The binder, an antibody Fv, covers a patch of an archaeal DsrE family protein made of two helices and the loops beside them. The light chain lies mainly along a helix rich in charged side chains, while the heavy chain meets the other helix and a loop of prolines, glycine and tyrosines. All structures and binding outcomes here are computed predictions, and none has been measured.

Target: MAEDVLIVLNDAPYGTEKSYNGLRLAITLQARSNSVKVFLMADSVSCGLPKQETPPGYYNIGEMLERVLAKGGRVAACGSCMKARGLTVEGLVKGIEQGSMALLSEWTEKCGKIHSF

Starting design: VH: DVQLQESGPSLVKPSQTLSLTCSVTGDSIEGFDLSWIRKFPGNRLEYMGFVYHDGETYYNPSLKSRISITRDTSKNQYYLDLNSVTTEDTATYYCANKDLDYWGQGTLVTVSA VL: DIVLTQSPATLSVTPGNSVSLSCRASQSIGKALHWYQQKSHESPRLLIKYADRSMSGIPSRFSGSGSGTDFTLSINSVETEDFGMYFCQQDFDLNPTFGGGTKLEIK

Residues are numbered sequentially along each chain, not by an antibody numbering scheme.

## Mutant 1: light-chain 91

The first replacement is light-chain D91→S, in CDR-L3, where the aspartate forms a salt bridge with the target's R67. The mutant ranks far worse than the starting design, and the model cannot place it reliably on the target. Serine is shorter and uncharged, so loss of that ion pair is the likely cause.

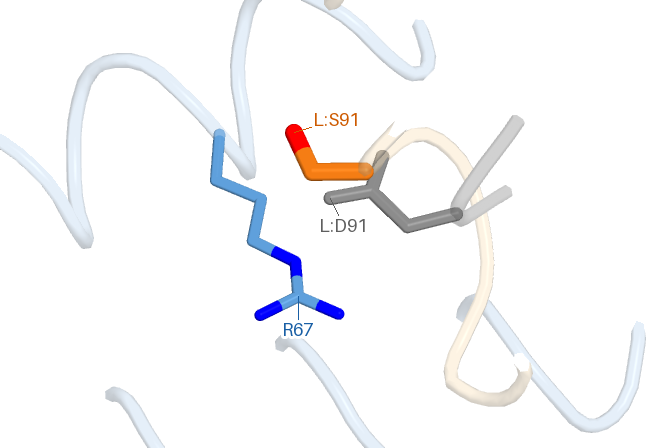
Light-chain D91→S beside the target's R67, with the old side chain gray, the new one orange and target residues blue. Here and below, any dashes link polar atoms that lie close in one sampled model; a bond that most other predictions lack is treated as absent in the text.

## Mutant 2: heavy-chain 32 and light-chain 92

Heavy-chain F32→M changes a ring that rests on the target's P56 and G57. Light-chain F92→T changes one that lies against the target's K71, to which its backbone also hydrogen-bonds. Together they are predicted to weaken binding greatly, and no dependable pose emerges. Two flat packing surfaces go at once, so neither can be blamed alone.

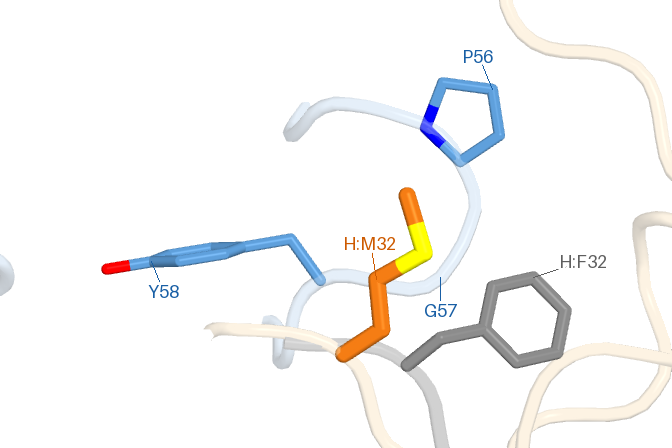
Heavy-chain F32→M with the target's P56, G57 and Y58.

## Mutant 3: heavy-chain 30, 32 and 53

This mutant combines heavy-chain E30→W, F32→Y and H53→F. E30 only grazes the target's Y58, F32 covers its P56 and G57, and H53 leans on its Y20 and Y59. The result is a much poorer predicted binder, with an uncertain placement. All three replacements add bulk, so crowding is plausible, but there are no trustworthy contacts to confirm it.

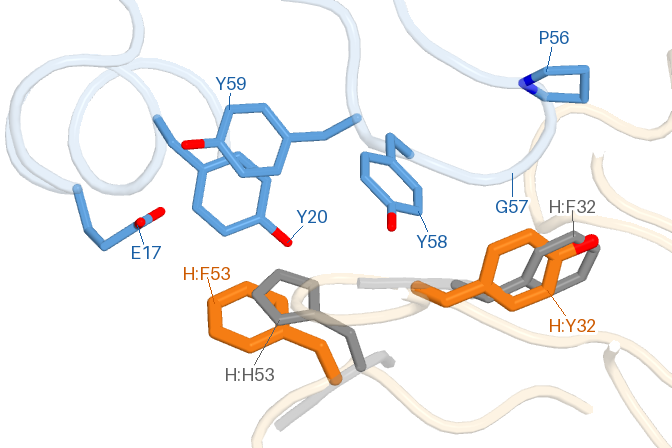
Heavy-chain H53→F and F32→Y with the target's E17, Y20 and P56 to Y59.

## Mutant 4: heavy-chain 30

Heavy-chain E30→V alters only the glutamate that grazes the target's Y58. The mutant ranks about level with the starting design. Valine makes equally little contact, suggesting that this position contributes little. Small shifts elsewhere, including a hydrogen bond from heavy-chain H53 to the target's Y20, bring no net gain, and the replacement is not kept.

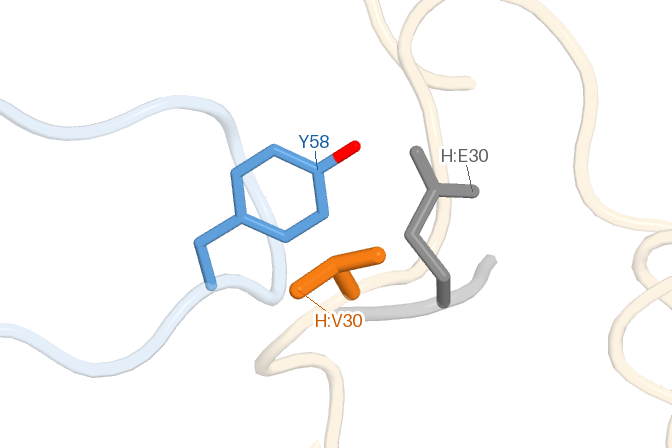
Heavy-chain E30→V near the target's Y58.

## Mutant 5: heavy-chain 97, light-chain 91 and 93

Heavy-chain N97→G comes with light-chain D91→Y and D93→K. N97 and D93 have only marginal contact with the target's G57 and A31 respectively, while D91 pairs with its R67. The modelled interface deteriorates severely, leaving no reliable pose. Losing the D91 salt bridge could be enough, as mutant 1 suggests, though the other replacements may contribute.

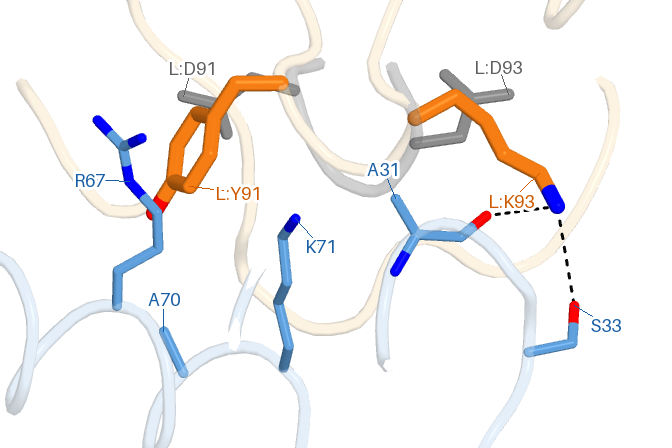
Light-chain D91→Y and D93→K with the target's A31, S33, R67, A70 and K71.

## Mutant 6: heavy-chain 52

Heavy-chain Y52→A removes a CDR-H2 ring that lies against the target's R24. This ranks far worse, and the model finds no convincing way to dock it. Alanine may leave a gap or change how the loop is supported. Without a pose, the result cannot show that the R24 contact itself is what matters.

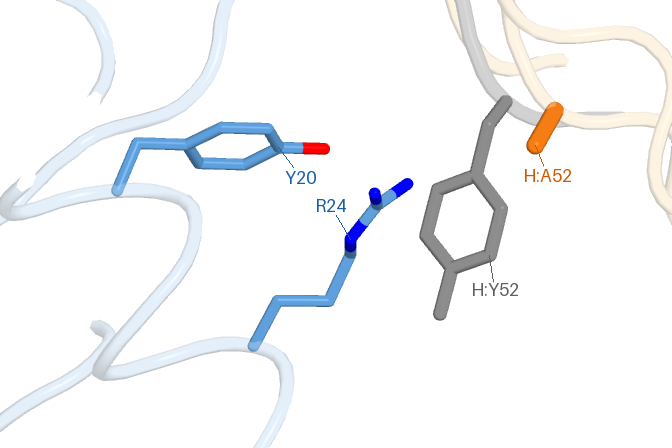
Heavy-chain Y52→A with the target's Y20 and R24.

## Mutant 7: heavy-chain 31

Heavy-chain G31→F puts a side chain on a CDR-H1 glycine that just brushes the target's G57, Y58 and Y59. The replacement is predicted to strengthen binding, and this becomes the working design.

The new ring nestles against the target's E17, Y20, Y58 and Y59. Tyrosines offer broad surfaces to another aromatic ring, and phenylalanine probably fills space that glycine left empty. Heavy-chain S28 also gains packing against the target's P55 and Y58, while heavy-chain H53 gives up its contact with Y59.

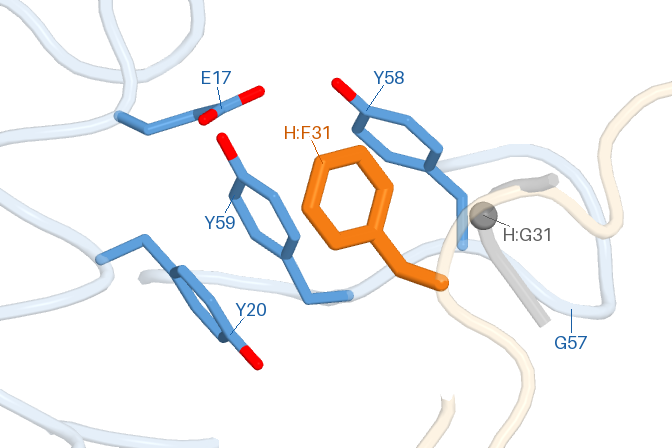
Heavy-chain G31→F with the target's E17, Y20, G57, Y58 and Y59.

## Mutant 8: light-chain 30

Light-chain G30→Y changes a CDR-L1 glycine that makes faint contact with the target's A70. The modelled interface improves, so the tyrosine joins heavy-chain F31 in the working design.

Its ring covers the target's K71 and G72, at the end of the charged helix. The hydrocarbon part of a lysine and the exposed backbone of a glycine both suit a flat ring, which may explain the gain even though heavy-chain F32 loses its packing against the target's G57.

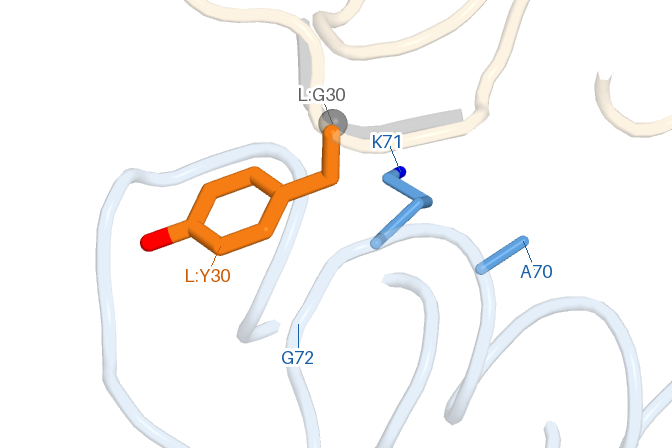
Light-chain G30→Y with the target's A70, K71 and G72.

## Mutant 9: heavy-chain 28 and 52

Heavy-chain S28→V is paired with heavy-chain Y52→L. In the working design, S28 sits against the target's P55 and makes backbone hydrogen bonds with its G57 and Y58, while Y52 lies against its R24. The mutant is a poorer predicted binder.

V28 has no consistent target contact, L52 hardly reaches R24, and heavy-chain F31 loses the target's Y20. A shift of CDR-H1 may be involved, but the two replacements cannot be separated.

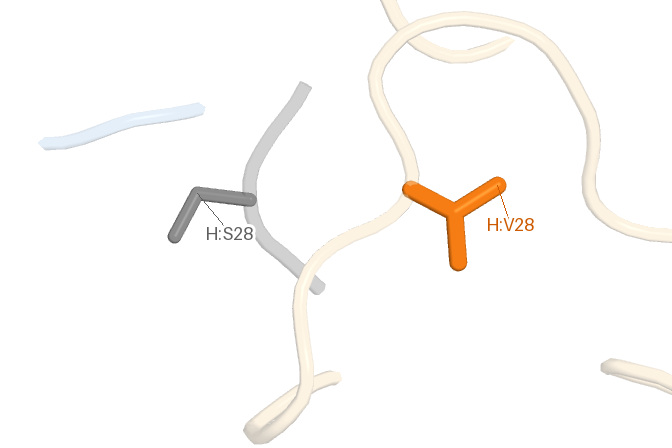
Heavy-chain S28→V, with the old binder laid onto the new pose and no target residue close enough to draw.

## Mutant 10: heavy-chain 28

Heavy-chain S28→P changes the same serine, with its P55 contact and backbone bonds to the target's G57 and Y58. The ranking is essentially unchanged, and the working design keeps serine.

Proline, which has no backbone NH to donate, only skims those three residues. Heavy-chain F31 picks up a backbone hydrogen bond with G57, which may compensate. The serine's contacts therefore look replaceable.

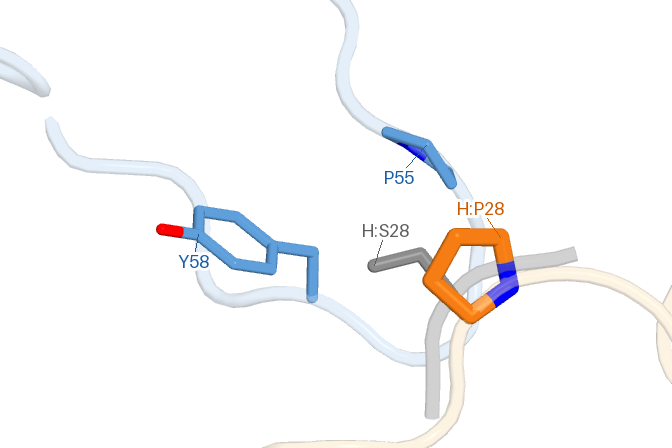
Heavy-chain S28→P with the target's P55 and Y58.

## Mutant 11: heavy-chain 31, light-chain 29 and 91

Here heavy-chain F31→N accompanies light-chain I29→V and D91→N. F31 contacts the target's E17, Y20, Y58 and Y59, I29 grazes its A70, and D91 pairs with its R67. Predicted binding weakens sharply.

N31 retains only Y58, and V29 remains a marginal contact. N91 makes a backbone hydrogen bond to R67 in place of the salt bridge. Both the lost ring and the lost charge are likely costs, given mutants 7 and 1, though their shares are unknown.

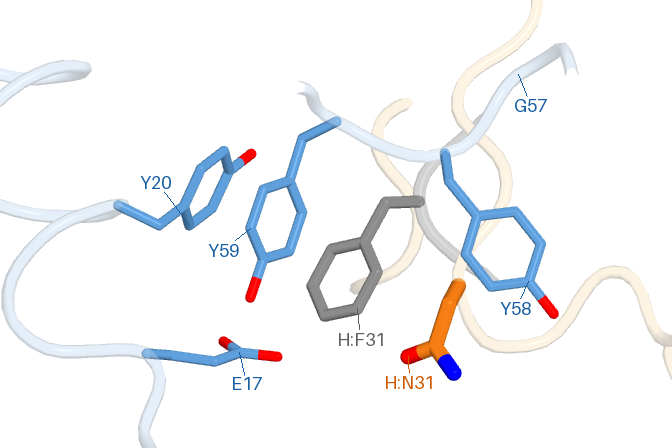
Heavy-chain F31→N with the target's E17, Y20, G57, Y58 and Y59.

## Mutant 12: light-chain 30 and 92

Light-chain Y30→L and F92→L change two rings that meet the target's K71. Y30 also covers its G72, and F92 adds a backbone hydrogen bond to K71. This ranks far below the working design.

L30 keeps K71 but loses G72, and L92 only brushes A31 and K71. Light-chain K31 also loses its hold on the target's A70, and light-chain Y50 its hydrogen bond to E63. The branched leucines seem to seat the light chain less well along this helix, although neither is tested alone.

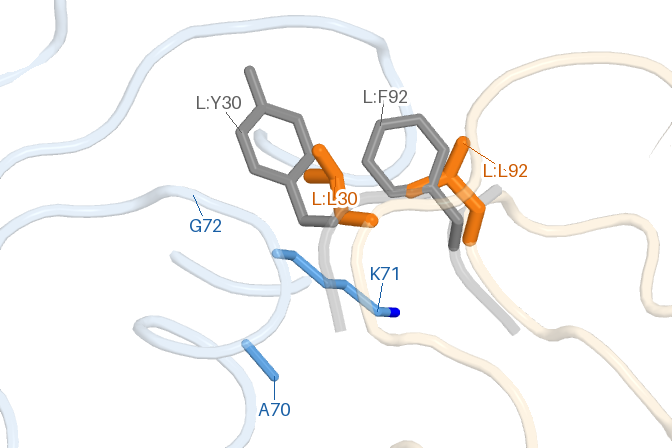
Light-chain Y30→L and F92→L with the target's A70, K71 and G72.

## Mutant 13: heavy-chain 99 and light-chain 92

Heavy-chain D99→N changes a CDR-H3 aspartate that by now forms a salt bridge with the target's R67. Light-chain F92→M changes the residue that rests against and backbone-bonds to the target's K71. The pair gives a better predicted binder, and both replacements are carried forward.

N99 hydrogen-bonds to R67, and M92 preserves both K71 contacts, so a ring is not required there. Light-chain K49 gains a salt bridge with the target's E66, while light-chain R53 loses one with E63. D99 sat close to the like-charged E63 in the starting model, so removing its charge may help, but either replacement could be responsible.

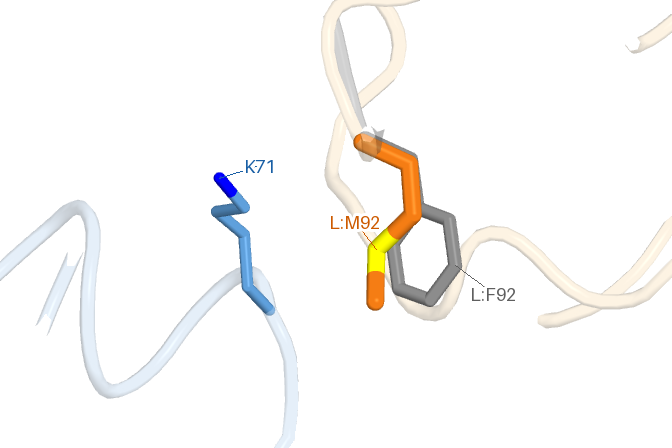
Light-chain F92→M beside the target's K71.

## Mutant 14: heavy-chain 30

Heavy-chain E30→R reverses the charge of a glutamate that now lies near the target's E17. Predicted binding stays about the same, and the replacement is not kept. Arginine does turn a like-charge approach into a salt bridge with E17. Perhaps the pair is too exposed to water to be worth much, which fits the indifference to valine here.

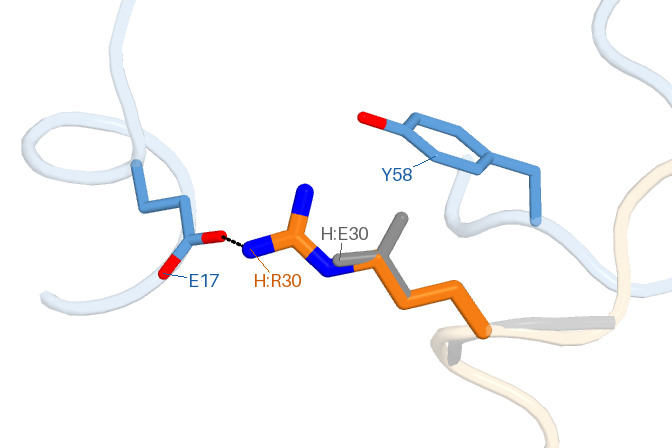
Heavy-chain E30→R with the target's E17 and Y58.

## Mutant 15: heavy-chain 29, light-chain 53 and 94

Heavy-chain I29→L comes with light-chain R53→K and L94→N. I29 grazes the target's G57, R53 lies against and ion-pairs with its E66, and L94 rests on its A31. The mutant ranks better, and all three replacements enter the working design.

L29 still only grazes G57, K53 keeps both E66 interactions, and N94 largely lets go of A31. Heavy-chain S28 gains packing against the target's Y58. These modest changes do not clearly explain the improvement or single out one replacement.

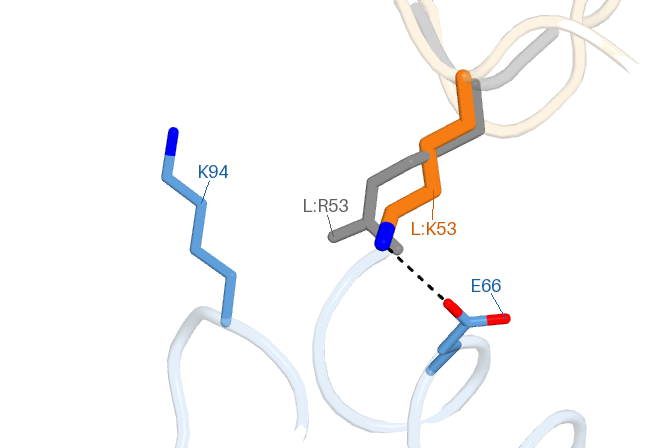
Light-chain R53→K with the target's E66 and K94.

## Mutant 16: heavy-chain 52

Heavy-chain Y52→D puts an acid in place of the ring lying against the target's R24. The mutant ranks on a par with the working design, which keeps tyrosine.

D52 makes no lasting target contact, while heavy-chain H53 gains a hydrogen bond to the target's Y20. The ring is thus dispensable in this background. Negative charge near R24, or the stronger predicted interface elsewhere, may offset its loss, but the contacts do not settle why alanine fared so differently.

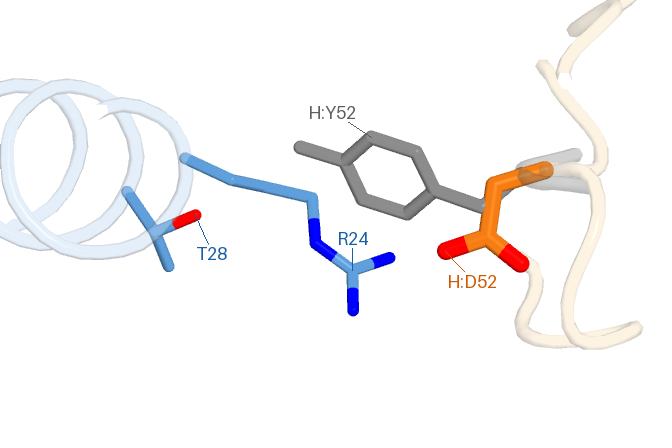
Heavy-chain Y52→D with the target's R24 and T28.

## The resulting design

The best design overall is mutant 15, which ranks far better than the start and has a confidently modelled interface. It carries heavy-chain I29→L, G31→F and D99→N, and light-chain G30→Y, R53→K, F92→M and L94→N.

Final design: VH: DVQLQESGPSLVKPSQTLSLTCSVTGDSLEFFDLSWIRKFPGNRLEYMGFVYHDGETYYNPSLKSRISITRDTSKNQYYLDLNSVTTEDTATYYCANKNLDYWGQGTLVTVSA VL: DIVLTQSPATLSVTPGNSVSLSCRASQSIYKALHWYQQKSHESPRLLIKYADKSMSGIPSRFSGSGSGTDFTLSINSVETEDFGMYFCQQDMDNNPTFGGGTKLEIK

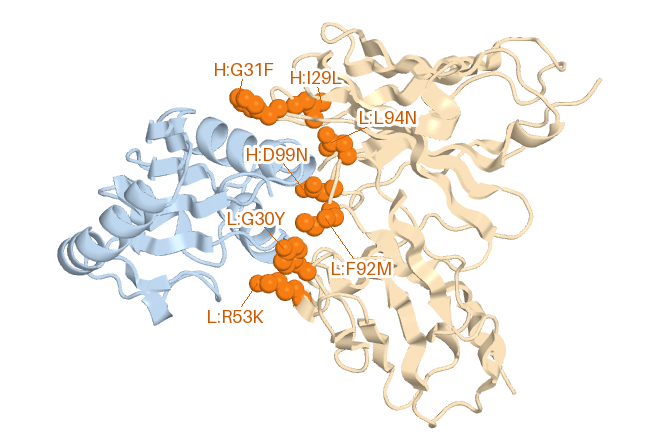
The final complex, with the target pale blue, the binder pale orange and side chains that differ from the start as orange spheres.

## What this target wants

The predictions favor aromatic side chains at heavy-chain 31, against the target's Y20, Y58 and Y59, and at light-chain 30, over its K71 and G72. These are the two gains traced to single replacements. They also favor aspartate at light-chain 91, facing R67, since every mutant lacking it ranks far worse.

Along the target's charged helix, the best model has a neutral hydrogen-bond partner for R67 at heavy-chain 99, lysines near E66 at light-chain 49 and 53, and the unaltered light-chain Y50 spanning E63 to A70. Light-chain 92 accepts phenylalanine or methionine against K71, whereas threonine and leucine appear only in poorly ranked combinations. Heavy-chain D54 pairs with the target's R24, though it is never varied.

The predictions argue against alanine at heavy-chain 52, against enlarging heavy-chain 30, 32 and 53 together, and against trading both light-chain rings at K71 for leucine. Heavy-chain 30 on its own offers little, even with a new salt bridge, so filling unused space against the target's tyrosines and helix end looks more rewarding than adding a peripheral charge pair.